Student: The target is bacterial V-type ATP synthase subunit F.

Target sequence: MYKAAVIGDTASVSGFAALGLSVFCETESGRISKLINRLAANDFAVIYITEPAAVLVEDTIKKYRSSKLPAIVLIPAIDGNTGNGMRALHEAVEKAVGSDILNQKGA

Starting nanobody sequence: EVQLVESGGGLVQPGRSLTLSCAASGFPVENYLMGWYRQAPGKQRELVAAIQGSGPAYIDSVRGRFTISRDNAKNSIYLQMNSLRPEDTALYYCARFDIRSGTIFKYAYWGQGTQVTVSS

Folding the sequences together gives this model.
């Protein structure tokens, strides 16, 4: 059974709990790095991470670039890019999580 | 043309505070991932803080001491540095990141830097 997480500042990530993602409000590089390693060891299929958080732990993210799991997917922080980009990405993640649940029969 | 101008550095005693400023022109800071790097003599450059929208992040060694912030009206970002230590001595650069889908972060632009020296 595979799980999905989101990591970043509280404002950017707290709303994802309503979509069933595991939400981690972390903004400090060491905590984020340890968290990514822990999630990878605990059957997470995908980890979403905000761009400010990701840029500080790029070496940890690179560690998993060639791994089958987890997939690490960067997302903008709230009101990043255009002020509406997070809402569009939130909707895209919502669709992906719903689709994965429906298609994940062998889990 | 894109420009980033850092200011606010200086010589201070351990335990004191400084605020660094980065004035941006040619683009709105609110649309980009922005950050502060530092490079001490003989050391590799390290990213110490980043901000996008209202979402900040920090390296562990500055946790609780440094605060990155953004003022969209002034098109600027700031680094409030409290409880300064000798190991914070470095040339501090403001940078704008160029982030592409699925790729490694790239630095598109950075300024000339502002020197912070923490010494007894």
């Amino acid at each position: 059974m595979y799980k999905a997480a989101v990591i970043g500042d509280t404002a950017s990530v707290s709303g994802f709990a309503a979509l069933g993602l595991s939400v981690f409000c972390e903004t400090e590089s060491g905590r984020i790095s340890k968290l990514i390693n822990r999630l990878a060891a605990n059957d997470f299929a995908v980890i979403y991470i905000t761009e400010p958080a990701a840029v500080l732990v790029e070496d940890t993210i690179k560690k998993y670039r060639s791994s089958k799991l987890p997939a690490i997917v960067l997302i903008p922080a709230i009101d990043g890019n255009t002020g509406n980009g997070m809402r569009a990405l939130h909707e895209a993640v919502e669709k992906a999580v719903g689709s994965d649940i429906l298609n994940q029969k062998g889990a | 043309e894109v420009q980033l101008v850092e200011s606010g550095g200086g010589l201070v005693q351990p335990g004191r505070s400084l605020t660094l400023s980065c004035a941006a022109s040619g683009f709105p800071v609110e649309n980009y991932l922005m950050g502060w790097y530092r490079q001490a003599p003989g050391k590799q450059r390290e990213l110490v803080a980043a901000i996008q929208g209202s979402g900040p992040a920090y390296i562990d060694s500055v946790r609780g001491r440094f605060t990155i912030s953004r003022d969209n009206a002034k098109n600027s970002i700031y680094l409030q540095m409290n409880s300064l230590r000798p190991e914070d001595t470095a040339l501090y650069y403001c940078a704008r990141f160029d982030i592409r889908s699925g790729t490694i972060f790239k630095y598109a632009y950075w300024g000339q830097g502002t020197q912070v020296t923490v010494s007894s």

Tutor: Nothing here is measured in a lab; structures and outcomes alike are computed predictions.

Student: Numbering sequentially along each chain, the first round makes S54->A/I59->Q/I99->V/F105->P in the binder. Does this variant bind more tightly?

Tutor: Yes, it is predicted to bind more tightly, and it becomes the parent sequence, the base for further edits. In CDR2, A54 gains a backbone-to-backbone hydrogen bond with target I78, and Q59 hydrogen-bonds to target S29; the old residues only grazed these partners. In CDR3, V99 eases away from target E51, while P105 keeps phenylalanine's packing on target E51 and V55 but loses its backbone hydrogen bond to target E58. The new CDR2 bonds may outweigh those losses, though no single edit can be credited.

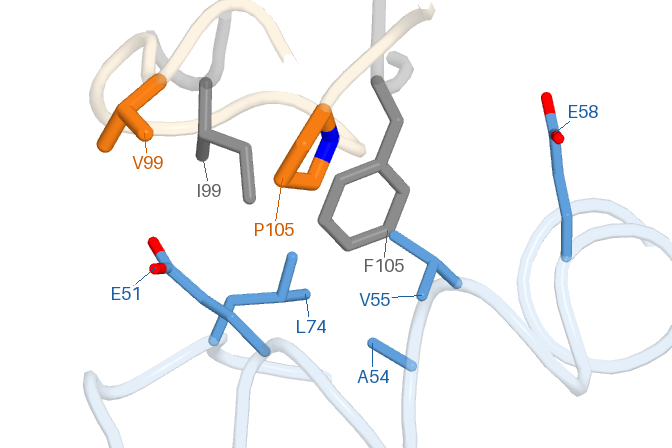
Binder edits F105->P and I99->V beside target E51, V55, E58 and L74, with old side chains gray, new ones orange and target residues blue. These views use one predicted model apiece and draw its polar contacts as dashes; the text follows the consensus of the predictions, so the two can differ.

Student: Should L33->N bind worse than the parent sequence?

Tutor: Yes, far worse by prediction, so leucine stays. In CDR1, L33 rests against target E51, P52 and V55, whereas the asparagine variant cannot be placed reliably. A polar amide is probably a poor partner for the nonpolar proline and valine.

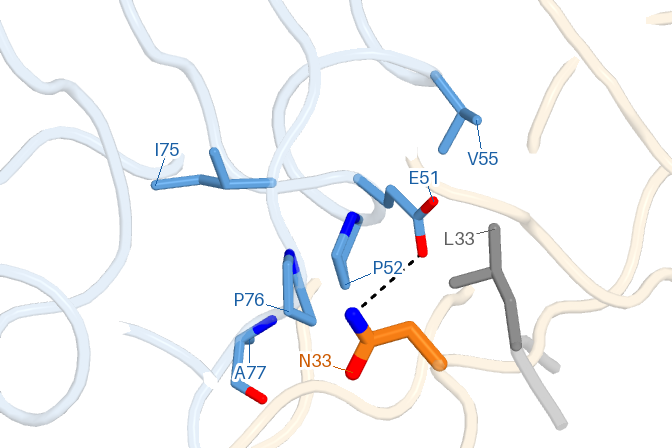
Binder edit L33->N near target E51, P52 and V55.

Student: Would you expect Q52->G to destabilise the complex?

Tutor: Yes, the predicted destabilisation is large, and the edit is dropped. In CDR2, Q52 hydrogen-bonds to target E51 and the backbone of target A77, and lies against target P52 and P76. With glycine, no dependable binding arrangement emerges, plausibly because no side chain is left to bridge those residues.

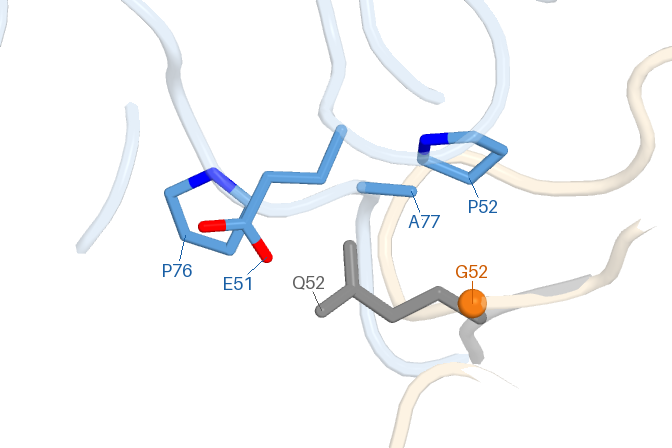
Binder edit Q52->G, laid onto the parent sequence's pose, with target E51, P52, P76 and A77.

Student: Is P56->T expected to keep, gain or lose binding?

Tutor: It is expected to gain binding, and T56 joins the parent sequence. This CDR2 proline packs against target D9, while threonine only brushes target D9, T27 and P52. Binder D60 also comes near the similarly charged target E28. These contacts do not explain the gain.

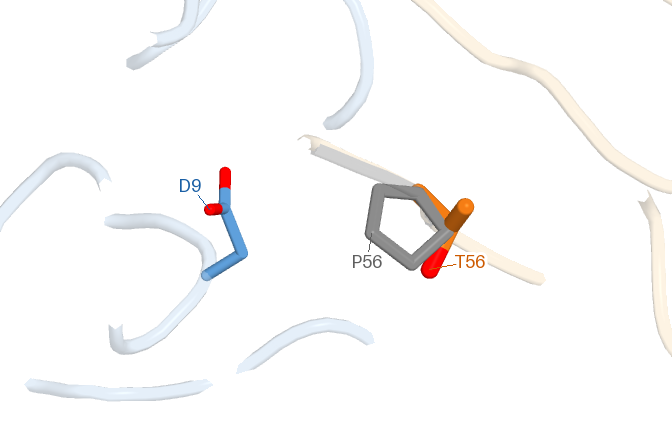
Binder edit P56->T beside target D9.

Student: Does R100->D/I104->F/A108->I bind more tightly than the parent sequence?

Tutor: No, predicted binding is essentially unchanged, so these CDR3 edits are not kept. Binder positions 100 and 108 have no lasting target contact before or after. Binder I104 touches target E58 and I61, and the larger phenylalanine also reaches target A54, V55 and L74. However, binder P105 loses packing on target E51 and L74, which may offset that.

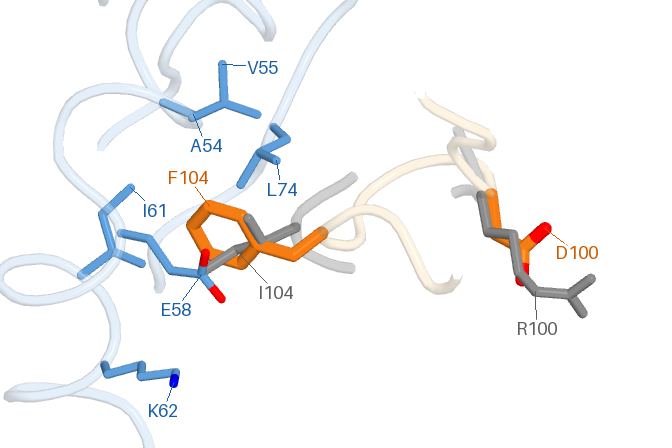
Binder edits I104->F and R100->D, with target A54, V55, E58, I61 and L74.

Student: Should F97->I bind the target worse?

Tutor: No, it is predicted to bind about the same, and F97 stays. This CDR3 ring leans on target V55, which isoleucine scarcely reaches. Elsewhere, binder D60 gains contacts with target E28 as binder R63 loses its salt bridge to it. The ring at 97 seems dispensable here.

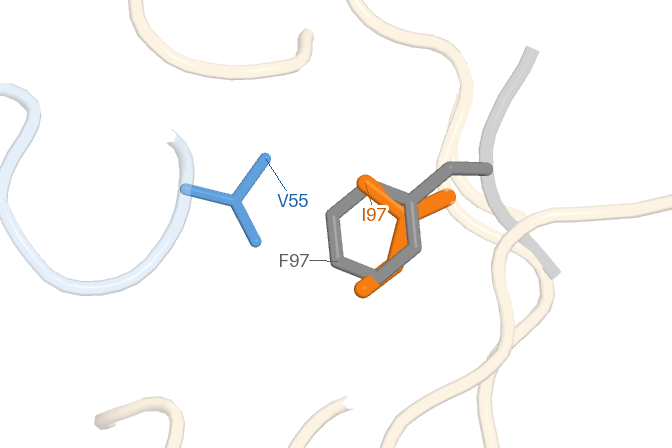
Binder edit F97->I beside target V55.

Student: Would E30->S/Q59->I/F97->I/I104->F destabilise the complex?

Tutor: No, modelled stability stays about the same, and the parent sequence stands. Binder position 30, in CDR1, holds no steady contact either way. The new isoleucines loosen packing, 59 on target L56 and 97 on target V55, while F104 adds target A54 and V55. Binder P105 again loses contacts, so gains and losses may cancel.

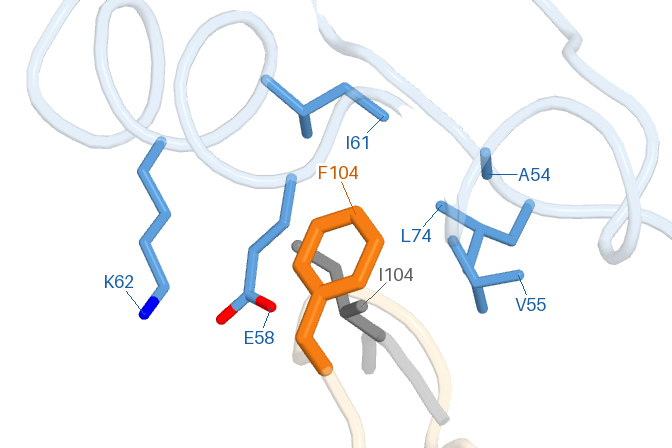
Binder edit I104->F among target A54, V55, E58 and I61.

Student: Does E30->S/N31->R/I104->F keep, gain or lose binding?

Tutor: It is predicted to gain binding, and all three edits enter the parent sequence. Binder F104 extends isoleucine's contacts with target E58 and I61 to target A54, V55 and L74, a largely nonpolar patch suited to a broad ring. Neither CDR1 position touches the target steadily, before or after. Since I104->F brings no gain in the earlier combinations, its packing alone does not explain this one; the CDR1 edits may help indirectly.

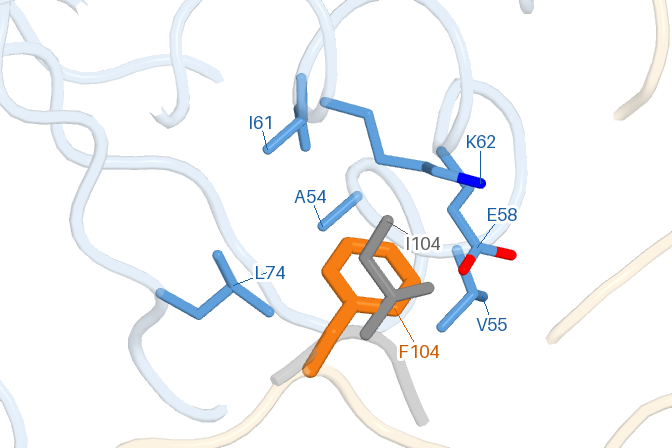
Binder edit I104->F with target A54, V55, E58, I61 and L74.

Student: Does A50->F give tighter binding?

Tutor: No, predicted binding is far weaker, so alanine stays. In CDR2, its methyl group sits against target P52, and with phenylalanine the binder has no reliable placement. There is probably too little room for a ring.

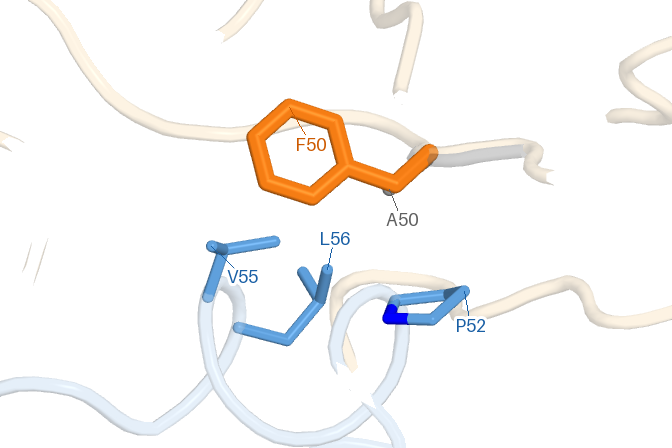
Binder edit A50->F, laid onto the parent sequence's pose, with target P52, V55 and L56.

Student: Should L33->V/A54->S/F97->N/S101->G bind worse than the parent sequence?

Tutor: Yes, it is predicted to bind worse and is set aside. Binder V33 loses leucine's contact with target P52, and N97 hardly reaches target V55. Binder S54 keeps the backbone bond to target I78 and adds another hydrogen bond there, while position 101 remains without steady contact. Binder A57 and P105 also lose packing, so thinner nonpolar contact may outweigh the added bond.

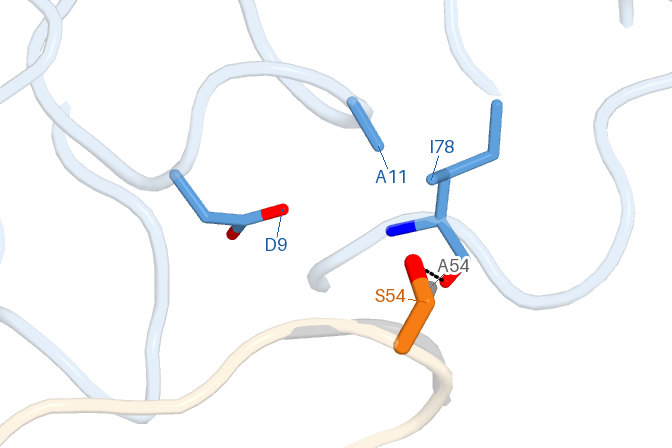
Binder edit A54->S near target D9, A11 and I78.

Student: Would you expect F104->R to destabilise the complex?

Tutor: Yes, the modelled complex is less stable, so F104 stays. Arginine gives up the ring's packing on target A54, V55, E58, I61 and L74. One might expect it to pair with target E58, but it lies near the positive target R65. Lost packing and charge repulsion probably both contribute.

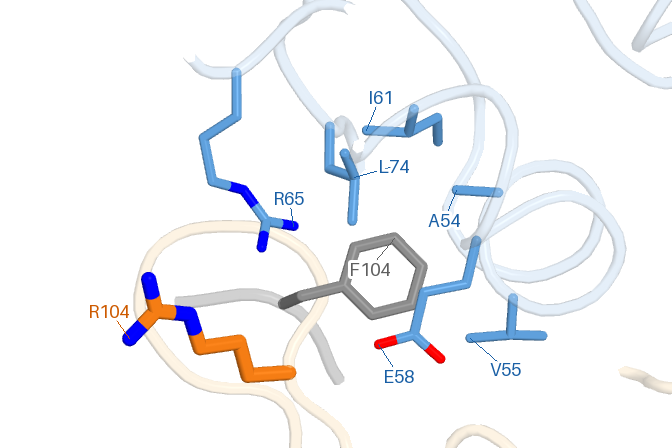
Binder edit F104->R with target V55, E58, I61, R65 and L74.

Student: Is G55->A/Y58->F/P105->V likely to keep, gain or lose binding?

Tutor: It is expected to lose binding and is not kept. Binder F58 retains tyrosine's backbone bonds with target T27 and S29. Binder A55 presses on target D9, which glycine only skims, and V105 keeps target V55 but loses L74. The backbone bond from binder A54 to target I78 also disappears, as does binder Q52's packing on target P76. The added methyl at 55 may shift CDR2, but that edit is not isolated.

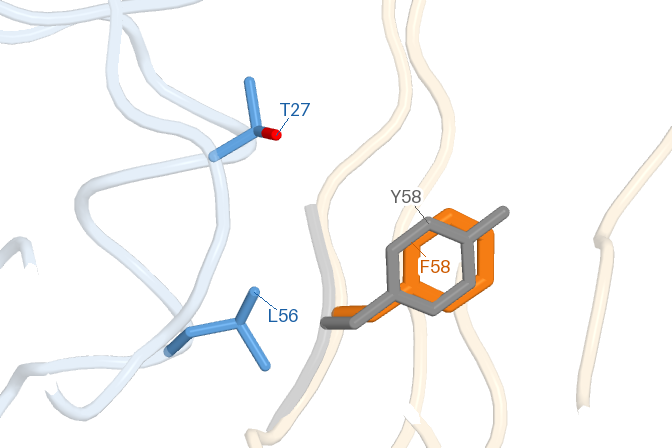
Binder edit Y58->F beside target T27 and L56.

Student: Does G53->E/Y58->N/F97->W/F104->L bind more tightly?

Tutor: No, computed binding is far weaker, and the parent sequence stands. Binder E53 puts a negative charge against target D79, which glycine barely approaches. Binder N58 loses the backbone bonds to target T27 and S29, and L104 touches only target I61 and K62, leaving most of the ring's patch. Binder W97 still meets target V55. Repulsion, lost bonds and lost packing could each contribute.

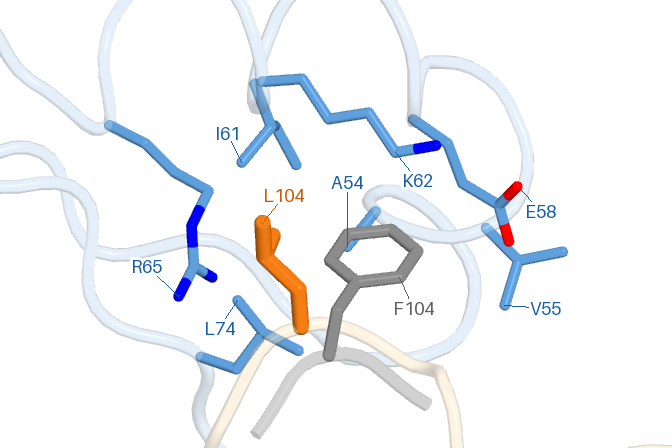
Binder edit F104->L with target V55, E58, I61, K62 and L74.

Student: Should L33->V/A54->F/G55->P bind worse?

Tutor: Yes, the prediction is far worse, and the edits are dropped. In the parent sequence, L33 covers target E51, P52 and V55, binder A54 bonds to the backbone of target I78, and G55 lies lightly alongside. The variant has no trustworthy pose. Bulk at 54 and a rigid proline at 55 might distort CDR2, though the shorter residue at 33 may also matter.

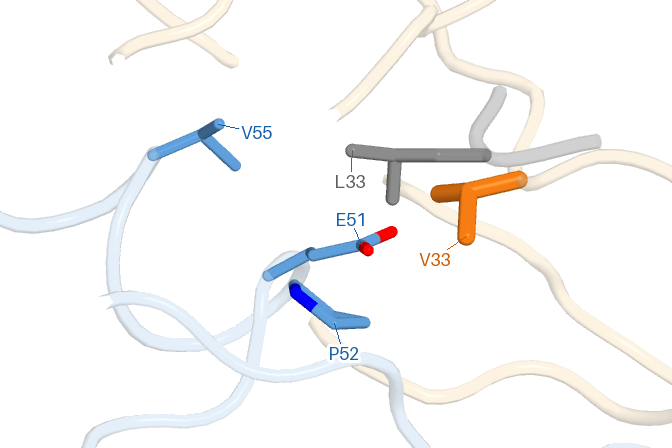
Binder edit L33->V beside target E51, P52 and V55.

Student: Would L33->I/Q52->G/G55->K destabilise the complex?

Tutor: Yes, it is predicted to be much less stable, so nothing is carried forward. Its placement is too uncertain to read new contacts. Q52->G removes the side chain that bonds to target E51 and A77 and is very damaging alone, so it could suffice here. That leaves little to conclude about the other two edits.

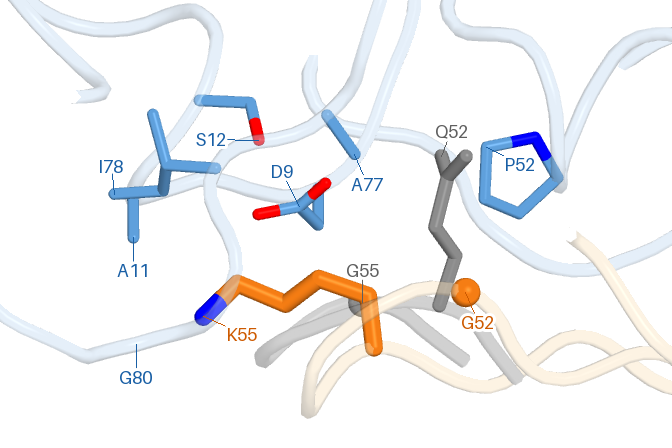
Binder edits Q52->G and G55->K with target D9, P52, A77 and I78.

Student: Does L33->F/A54->I/F97->M keep, gain or lose binding?

Tutor: A large loss of binding is expected, and the parent sequence stays. Binder F33 touches target E51, P52 and V55, just as leucine does. Binder I54 trades the backbone bond with target I78 for packing on target A11 and I78, and M97 only grazes target V55. The lost bond may matter, but the contacts do not clearly account for so large a drop.

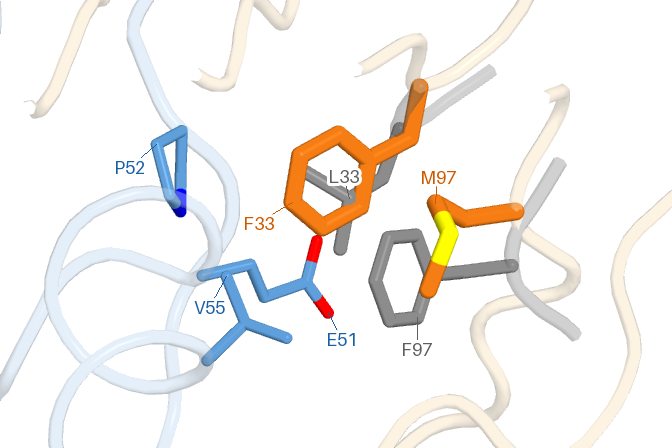
Binder edits L33->F and F97->M beside target E51, P52 and V55.

Student: Does Q52->W/V99->Y/P105->Y bind more tightly than the parent sequence?

Tutor: No, modelled binding is far weaker, and the edits are not kept. In the parent sequence, Q52 bonds to target E51 and A77, V99 now rests on target E51, and P105 on target V55 and L74. With three large aromatics, no convincing pose is found. Crowding and the loss of glutamine's bonds are plausible causes.

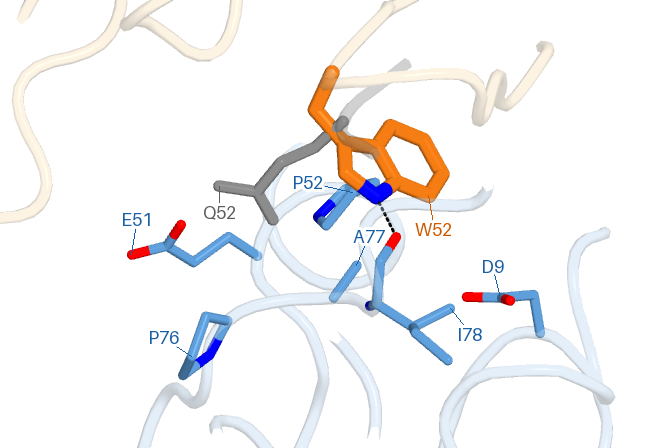
Binder edit Q52->W with target E51, P52, P76 and A77.

Student: Which design is best overall?

Tutor: The parent sequence from round eight, carrying E30->S/N31->R/S54->A/P56->T/I59->Q/I99->V/I104->F/F105->P. It is predicted to bind far better than the start, and its interface is modelled with confidence.

Final sequence: EVQLVESGGGLVQPGRSLTLSCAASGFPVSRYLMGWYRQAPGKQRELVAAIQGAGTAYQDSVRGRFTISRDNAKNSIYLQMNSLRPEDTALYYCARFDVRSGTFPKYAYWGQGTQVTVSS

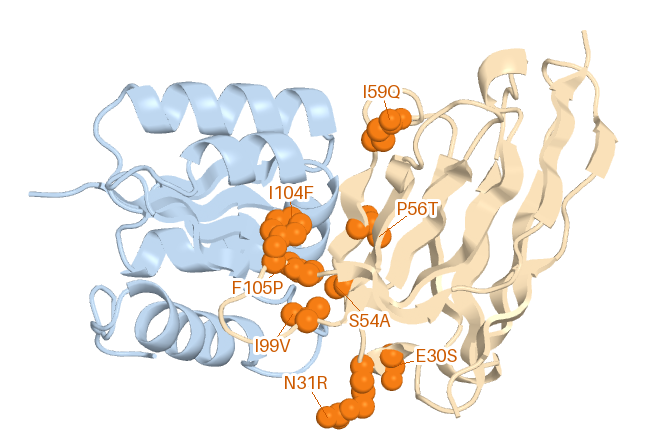
The whole final complex, with the target pale blue, the binder pale orange and side chains that differ from the start as orange spheres.

Student: What does this target want from a binder?

Tutor: The predictions favor well-fitted nonpolar cover for the target's helical stretch from E51 to I61 and nearby L74. On the binder, that means leucine at 33, a small alanine at 50 and phenylalanine at 104, supported by framework L47 and by V99 and P105. Binder position 97 accepts phenylalanine or isoleucine.

They also favor glutamine at binder 52, bridging target E51 and A77, and a CDR2 shape that keeps the backbone bonds from binder 54 to target I78 and from binder 58 to target T27 and S29. Threonine is preferred to proline at binder 56, for no evident contact reason.

In the binder, they disfavor a polar asparagine at 33, a bulky ring at 50, removing the side chain at 52 and a positive charge at 104. Keeping 53 to 55 small and uncharged also looks safer, though that rests only on combined edits.